This site on a bacterial ribosome-associated protein asks a binder to handle greasy and charged chemistry side by side. A helix carrying nonpolar side chains and a small serine runs into a loop with exposed backbone, while a neighboring strand presents a lysine and an arginine. The binder is an antibody Fv. All structures and outcomes here come from a computational model and are plausible but untested predictions.

Target sequence: MTDEGAASGEPLRLDQFLKLSGVVDSGGHAKVLIQSGEVKVNGETETRRRRKLAGGETVELGGKRMTVPPQPL

Starting design: VH: EVQLQQSGPELVKPGASVKISCKASGYTFTKFTMNWVKQSPEKSLEWIGEMFPGLGYATYNQNFKAKATLTVDQSSSTAYMQLKSLTSEDSAVYYCARLSLLNPDTVAFGMDVWGTGTTVTVSS VL: DIQMTQSPASLSASVGATVTITCRTSENVSNSLAWYQQRQGKSPQLLVYAADNLGDGVPSRFSGSGSGTQYSLKINSLQSEDVARYYCQHLFTPPYTFGGGTQLEIK

Backbone model:
């Protein structure tokens, strides 16, 4: 697995992760889905769109389960 | 028009490495993931891994972690896959494929655009 | 890894027939199931996503169905251009495995 070109060192927020991973159309859609309780982090519903994510955490939306990449991004 | 143009066929010796390119056009490169798929001569398909160009990292099928390295060049909208330590088992057609959110209401995905394919032949 | 059992491995039918290809998964994939068509010498093309949604430009004679661990692709009014190899794929959790494929022929 390659981390070359890894992010700035600031943790990804949940809304940023959803947007950058290609699972939502926009930040506005990410906000709506998160705040309506459609997103789980580590198996638990998460409603805070600015929740900071660490490498290895799981994010689930609909039928898709994703793993946050290793730190740092 | 959305297109994924792959580099041409490779004939290589065992033990060598190859780097396959996949040039994307017609869409915003960083807003979709890029996947790679191996098609064996027996026509089986294996998912190799997924590159997240907007996040700058990749995830891999465990069976390919020692074989493949996925990278991107955002400035040229090009994804790359390097295959190393080639053996005859690696002779195959390799595809890149874009994963797209096809219905935002149901959060439904599909690999809606596939590359042109790159044939790799490892001669013994 | 989620195992994908696709059947039949090959299928022969007349123009105008209805055919069904099935895909069983070793665990629930929550309708994250796609179908692809690959004509000889061509790249795969998306037919169905999320179990029952047609891809853009796909003729309405194709349909997908299923849930949980059992999914199907149906082709009504089979046409000669439908000669191809068909694959299911789950997109639930990596690795995103494919079924073994089904070769469709016209008899």
């Amino acid at each position: 697995m390659t981390d070359e070109g890894a992010a700035s060192g600031e943790p990804l927020r949940l809304d940023q992760f959803l947007k950058l991973s290609g699972v939502v159309d926009s930040g506005g859609h990410a906000k709506v889905l998160i705040q309506s309780g459609e997103v789980k982090v580590n198996g638990e519903t998460e409603t805070r769109r600015r929740r900071k994510l660490a490498g290895g955490e799981t994010v689930e939306l609909g039928g898709k389960r994703m793993t946050v990449p290793p730190q740092p991004l | 028009e959305v297109q994924l143009q792959q580099s041409g066929p490779e004939l290589v010796k065992p033990g060598a490495s190859v780097k396959i390119s996949c040039k994307a056009s017609g869409y915003t490169f960083t807003k979709f993931t890029m996947n790679w798929v191996k098609q064996s001569p027996e026509k089986s398909l294996e998912w190799i891994g997924e590159m997240f160009p907007g996040l700058g990292y990749a995830t891999y099928n465990q069976n390919f972690k020692a074989k493949a390295t996925l990278t991107v060049d955002q400035s040229s909208s090009t994804a790359y896959m390097q295959l190393k330590s080639l053996t005859s088992e690696d002779s195959a057609v390799y595809y890149c494929a874009r994963l797209s959110l096809l219905n935002p209401d149901t959060v439904a995905f599909g690999m809606d655009v596939w590359g042109t394919g790159t044939t790799v032949t490892v001669s013994s | 890894d989620i195992q994908m059992t696709q059947s039949p491995a090959s299928l022969s039918a007349s123009v105008g027939a209805t055919v069904t290809i099935t895909c069983r998964t070793s665990e629930n994939v929550s309708n994250s199931l796609a179908w692809y068509q690959q004509r000889q010498g061509k790249s795969p093309q998306l037919l169905v996503y999320a179990a029952d949604n047609l891809g853009d430009g796909v003729p309405s004679r194709f349909s997908g169905s299923g849930s949980g661990t059992q999914y199907s692709l149906k082709i009504n009014s089979l046409q000669s251009e439908d000669v191809a190899r068909y694959y299911c794929q789950h997109l639930f959790t990596p690795p995103y495995t494919f079924g073994g494929g089904t070769q469709l022929e016209i008899k």

Binder residues are marked HC (heavy chain) or LC (light chain) and numbered sequentially along each chain, without an antibody numbering scheme. Unmarked residues belong to the target. Each design is made from, and compared with, the template, meaning the best design so far.

## Design 1: HC F52H and HC L99I

HC F52, in CDR-H2, rests against S21 on the target helix, and HC L99, in CDR-H3, grazes K64. In silico, the two swaps should lower affinity. The model cannot place the variant reliably. Either the more polar ring or the shifted branch could be responsible, and the template stays.

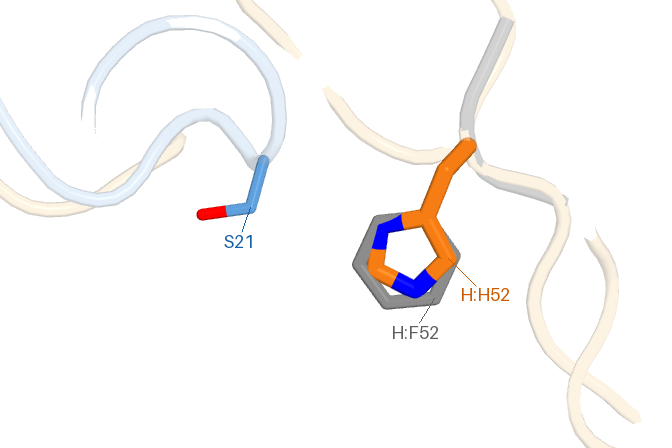
HC F52H near S21, overlaid on the template's pose, with the old side chain gray, the new one orange and the target blue. In every panel, a dashed line is a polar contact in that particular model; the description keeps to bonds found in a majority of the models.

## Design 2: HC F52K

This swap replaces the phenyl ring over S21 with a flexible, positive chain. Predicted binding drops sharply. No dependable binding mode emerges, probably because lysine gives up a flat nonpolar face and brings a charge that is costly to bury.

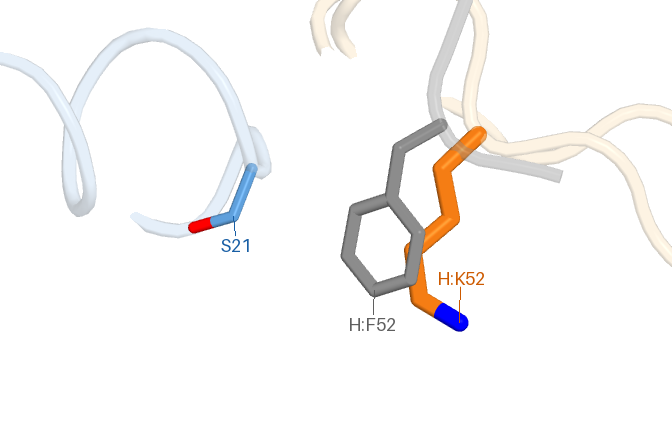
HC F52K beside target S21.

## Design 3: LC F92Y

LC F92, in CDR-L3, lies against G63 and makes a backbone-to-backbone hydrogen bond with R65. The interface after LC F92Y is plausibly as stable as before. Tyrosine keeps both contacts, and its hydroxyl appears to add little. The template retains phenylalanine.

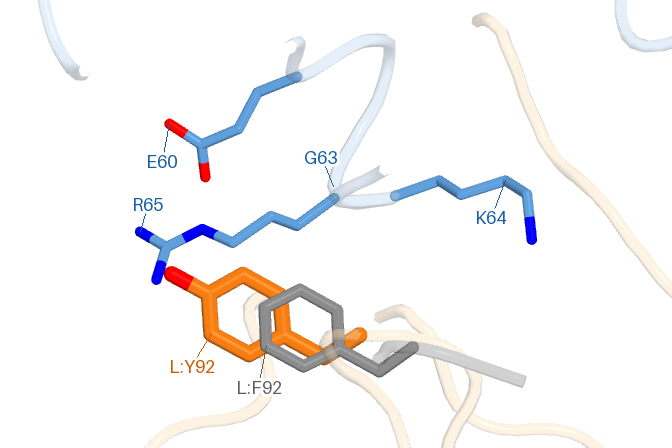
LC F92Y with target E60, G63, K64 and R65.

## Design 4: HC G56L

HC G56 sits in CDR-H2 with no lasting target contact. The variant behaves in the model as a binder equivalent to the template. Leucine finds no steady partner either, while neighboring HC Y57 trades its hydrogen bond to the T67 backbone for contact with P70. That exchange seems roughly even, and the swap is not kept.

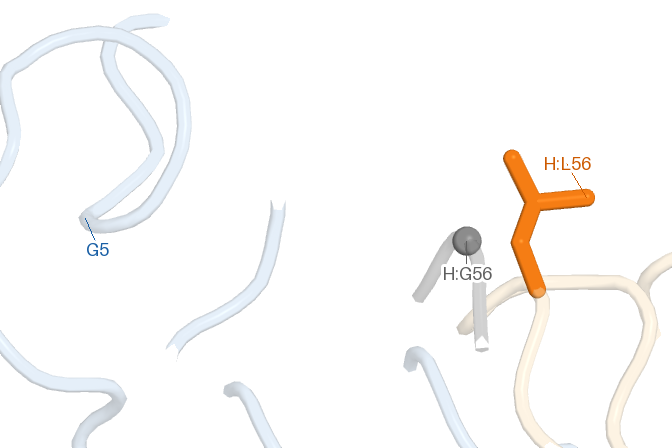
HC G56L with target G5.

## Design 5: HC T33P

HC T33, in CDR-H1, only brushes S21. In silico, HC T33P should raise affinity greatly, and this design becomes the template.

Proline settles against G22, just past the helix. Its compact, nonpolar ring probably fits closely over a residue with no side chain, and it may also stiffen the binder's loop. HC P104 loses its packing against H29. HC Y57 again trades T67 for P70, a shift that brought no benefit in design 4.

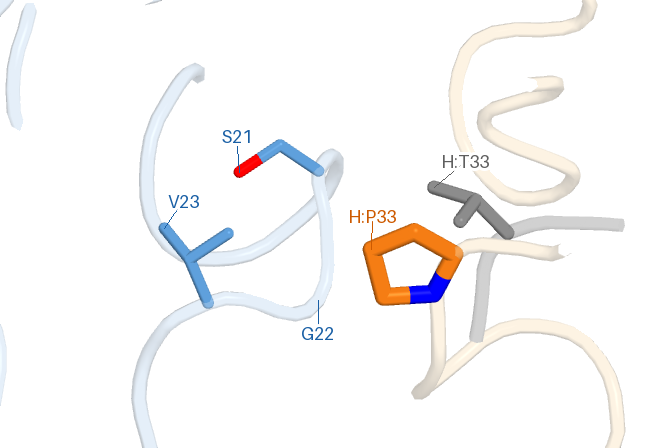
HC T33P with target S21, G22 and V23.

## Design 6: HC P33Y

The proline against G22 now gives way to a large aromatic. Modelled binding falls steeply, and proline stays. The variant has no trustworthy placement, which suggests that a space suited to proline or threonine is too tight for tyrosine.

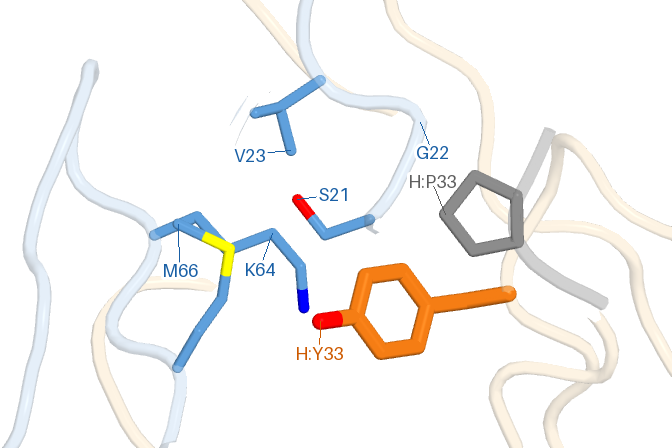
HC P33Y with target S21, G22, V23, K64 and M66.

## Design 7: HC V107Y

HC V107, in CDR-H3, touches L61 and G62. The interface after HC V107Y is plausibly much less stable. Tyrosine keeps those contacts and adds a hydrogen bond to the V23 backbone, but LC F92 loses its backbone bond with R65. The larger ring may push the target strand away from the light chain, costing more than the new bond returns.

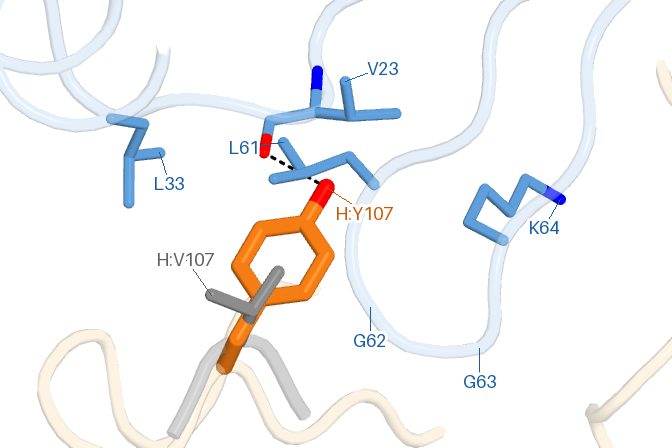
HC V107Y with target V23, L33, L61, G62, G63 and K64.

## Design 8: HC L55Y

HC L55, in CDR-H2, nestles among F17, L20 and S21 on the helix. The variant is predicted to be a badly compromised binder. Tyrosine keeps L20 but leaves F17 and S21 for L12 and P69. The longer, rigid side chain apparently cannot sit in the hollow that leucine fills.

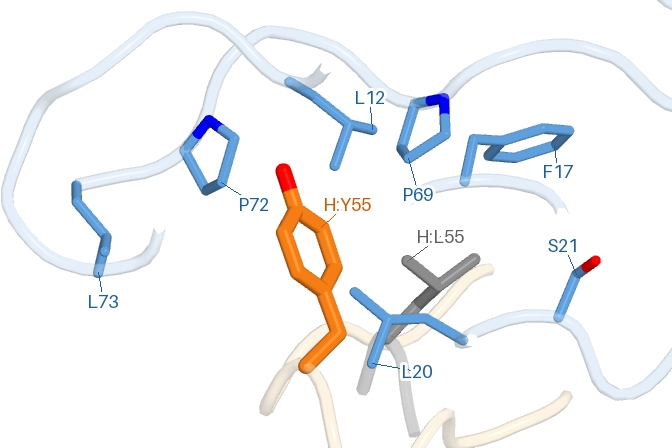
HC L55Y with target L12, F17, L20, S21, P69, P72 and L73.

## Design 9: LC L91I

LC L91, in CDR-L3, makes only glancing contact with G63 and K64. In silico, LC L91I should raise affinity, and it joins HC T33P in the template. Isoleucine touches the same residues just as lightly, so the contacts do not explain the gain. An effect on the shape of the loop is one possibility.

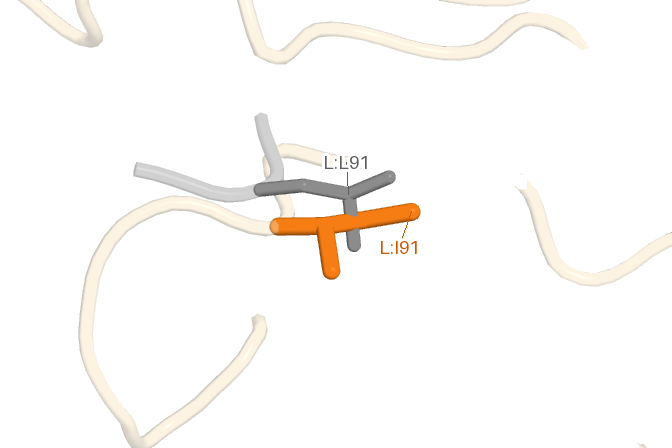
LC L91I, with no target residue near enough to be drawn.

## Design 10: HC F52K

Lysine again replaces the ring against S21, this time with HC P33 and LC I91 present. Predicted binding drops sharply. As in design 2, the model finds no convincing complex, so the gains elsewhere do not seem to make a charge tolerable here.

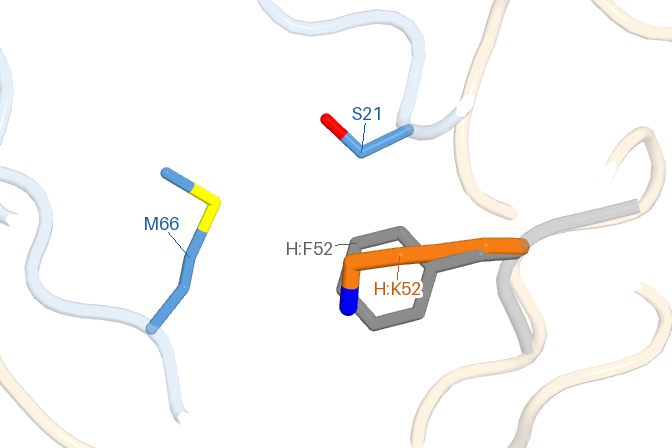
HC F52K with target S21 and M66, overlaid on the template's pose.

## Design 11: HC Y57R

HC Y57, in CDR-H2, lies against P69 and P70 near the target's C-terminus. The interface after HC Y57R is plausibly far less stable, and its arrangement becomes uncertain. Aromatic faces stack well on proline rings, and flexible, charged arginine is probably a poor substitute.

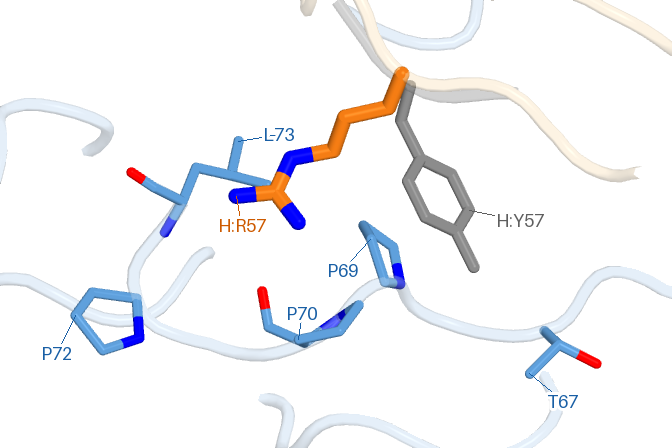
HC Y57R with target T67, P69, P70, P72 and L73, overlaid on the template's pose.

## Design 12: HC L55N and LC F92Y

HC L55 covers F17, L20 and S21, while LC F92 touches G63 and R65 and bonds to the R65 backbone. The variant behaves in the model as a severely compromised binder, with no reliable placement. LC F92Y was neutral on an earlier template, so suspicion falls on putting a polar amide against the greasy helix, though that swap is not tested alone.

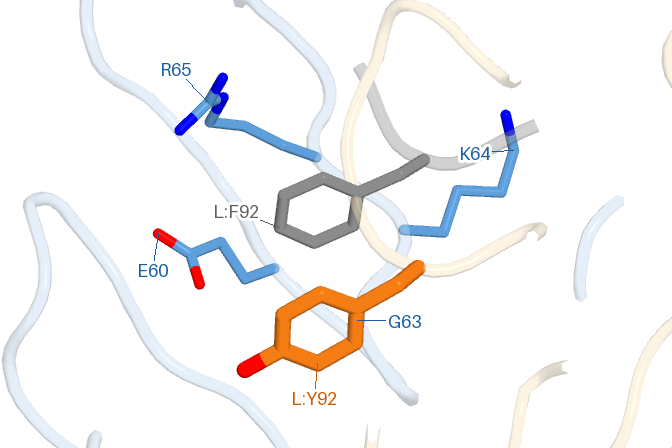
LC F92Y with target E60, G63, K64 and R65.

## Design 13: HC E50G and HC F52H

HC E50, in CDR-H2, forms a salt bridge with K64, and HC F52 leans on S21. In silico, these swaps should lower affinity greatly. The model settles on no clear complex. Glycine removes the lysine's countercharge and histidine makes the ring more polar, but their shares of the loss cannot be separated.

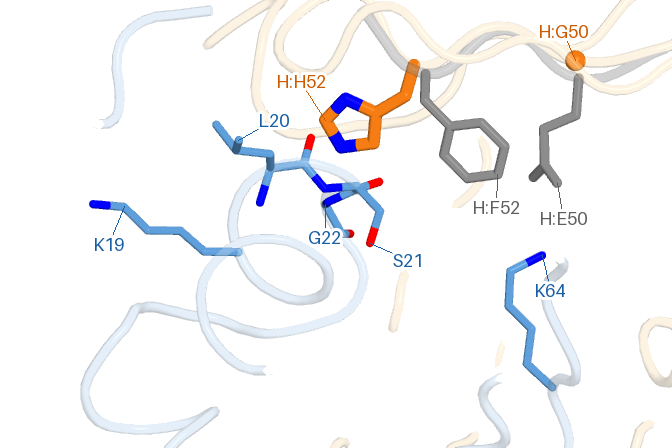
HC F52H and HC E50G with target K19, L20, S21, G22 and K64, overlaid on the template's pose.

## Design 14: HC F52I

Here the ring against S21 becomes a branched aliphatic side chain. Predicted binding drops. Isoleucine still reaches S21, but HC L55 loses that residue and picks up L73. Nonpolar character seems enough to preserve a defined complex, while the broad ring may be needed to seat the loop well.

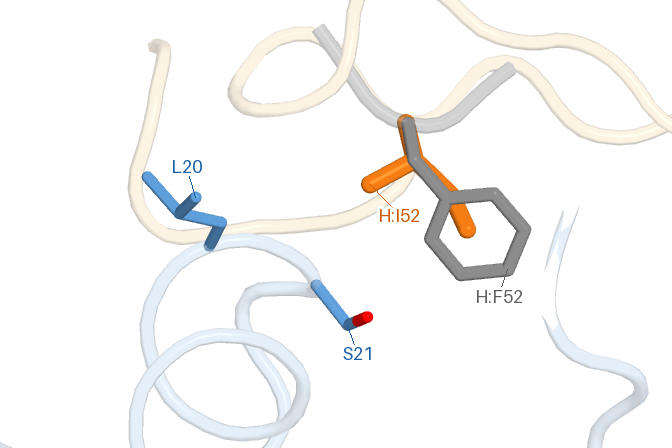
HC F52I with target L20 and S21.

## Design 15: HC P104R and HC F109Y

Both positions are in CDR-H3. HC P104 hydrogen-bonds through its backbone to H29, and HC F109 lies against V23 and K64. The interface after the two swaps is plausibly more stable, and both enter the template.

Arginine keeps the backbone bond, lies along D25 and H29, and forms a salt bridge with D25. Tyrosine keeps the ring contacts and adds a hydrogen bond to the V23 backbone. Each appears to supply a polar partner without sacrificing an existing contact, but neither can be credited alone.

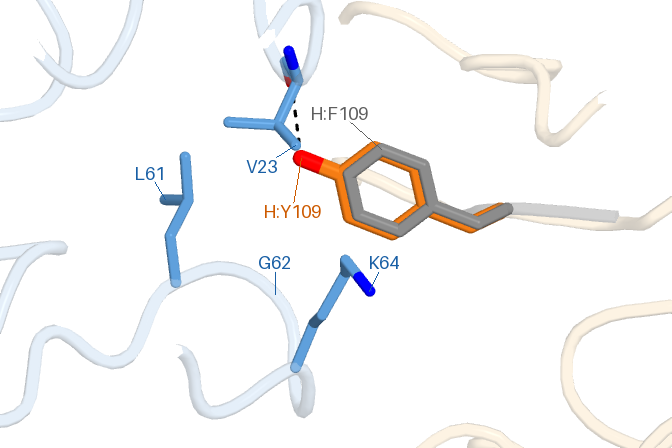
HC F109Y with target V23, L61, G62 and K64.

## Design 16: HC F52E

In the current template, HC F52 touches M66 as well as S21. The glutamate variant is predicted to be a much poorer binder, and it cannot be positioned with confidence. A negative charge fares as badly as a positive one, consistent with a spot that favors a nonpolar ring.

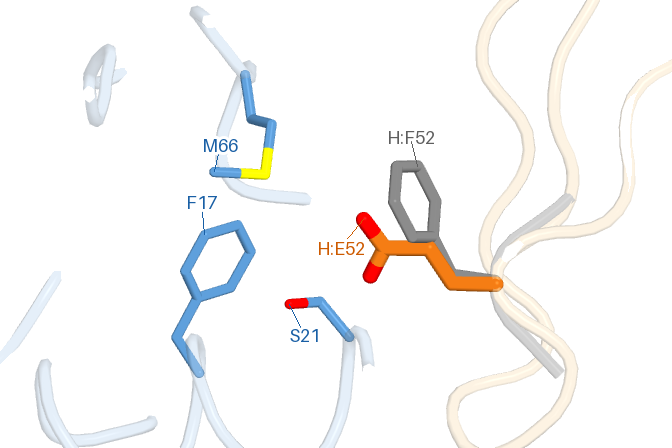
HC F52E with target F17, S21 and M66, overlaid on the template's pose.

## Design 17: HC L99R and LC T93A

HC L99 now sits against K64, and LC T93, in CDR-L3, against R65. In silico, the pair should lower affinity substantially. No well-defined complex remains. Arginine could crowd and repel K64, while alanine offers R65 less surface, and either or both may matter.

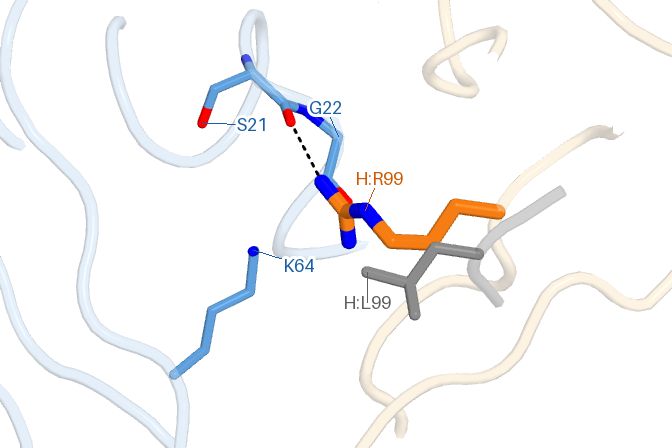
HC L99R with target S21, G22 and K64.

## Design 18: HC P33T and HC G54L

HC P33 fits against G22, and HC G54, in CDR-H2, just reaches L20. With both swaps, predicted binding drops, and neither is kept. Leucine gains firmer contact with L20, but threonine only skims S21, G22 and V23. HC F52 loses M66, and HC L55 adds L73. Given design 5, removing proline is the likely cost, although the leucine's own effect is unknown.

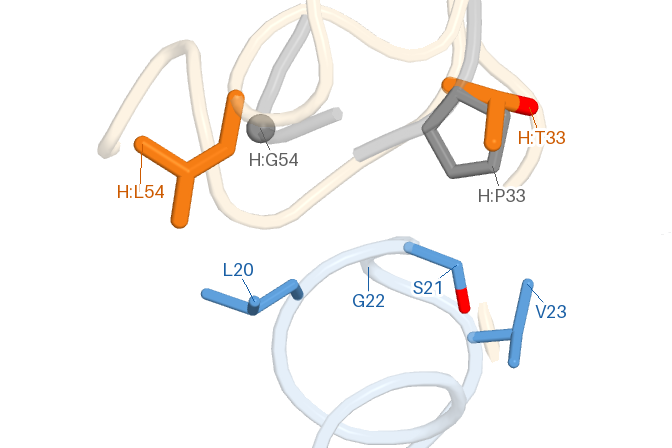
HC P33T and HC G54L with target L20, S21, G22 and V23.

## The resulting template

The best design overall is design 15, carrying HC T33P, HC P104R, HC F109Y and LC L91I. It is predicted to bind far better than the start, with a confidently modelled interface.

Final design: VH: EVQLQQSGPELVKPGASVKISCKASGYTFTKFPMNWVKQSPEKSLEWIGEMFPGLGYATYNQNFKAKATLTVDQSSSTAYMQLKSLTSEDSAVYYCARLSLLNRDTVAYGMDVWGTGTTVTVSS VL: DIQMTQSPASLSASVGATVTITCRTSENVSNSLAWYQQRQGKSPQLLVYAADNLGDGVPSRFSGSGSGTQYSLKINSLQSEDVARYYCQHIFTPPYTFGGGTQLEIK

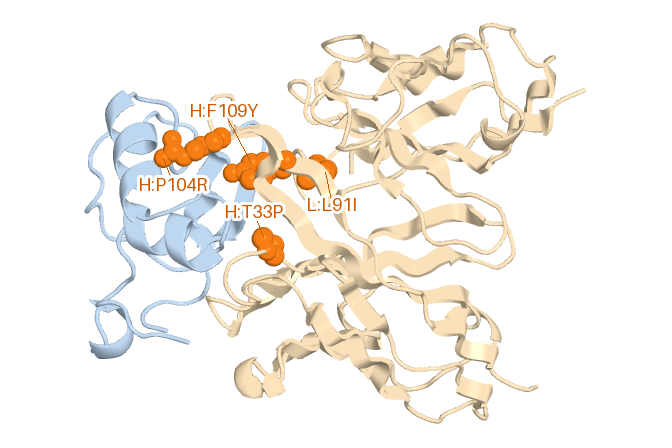
The whole final complex, with the target pale blue, the binder pale orange and the side chains that differ from the start as orange spheres.

## What this target wants

Along the helix and the loop after it, the predictions favor closely fitted nonpolar side chains: proline at HC 33 against G22, phenylalanine at HC 52 over S21 and M66, and leucine at HC 55 among F17, L20 and S21. They also favor an aromatic at HC 57 against P69 and P70, and a compact valine at HC 107 beside L33, L61 and G62.

The favored polar groups have specific partners. K64 pairs with HC E50, hydrogen-bonds to LC Y96 and is flanked by HC L99 and HC Y109. LC 92 bonds to the R65 backbone and accepts phenylalanine or tyrosine. Arginine at HC 104, facing D25, and tyrosine at HC 109, reaching the V23 backbone, are favored as a pair. Isoleucine is preferred to leucine at LC 91 for reasons that remain unclear.

The predictions argue against either charge at HC 52, arginine at HC 57, and bulky tyrosine at HC 33, 55 or 107. Combinations that make HC 55 polar, remove HC E50 or put arginine beside K64 also fare poorly. An added contact looks most promising when the existing ones survive it.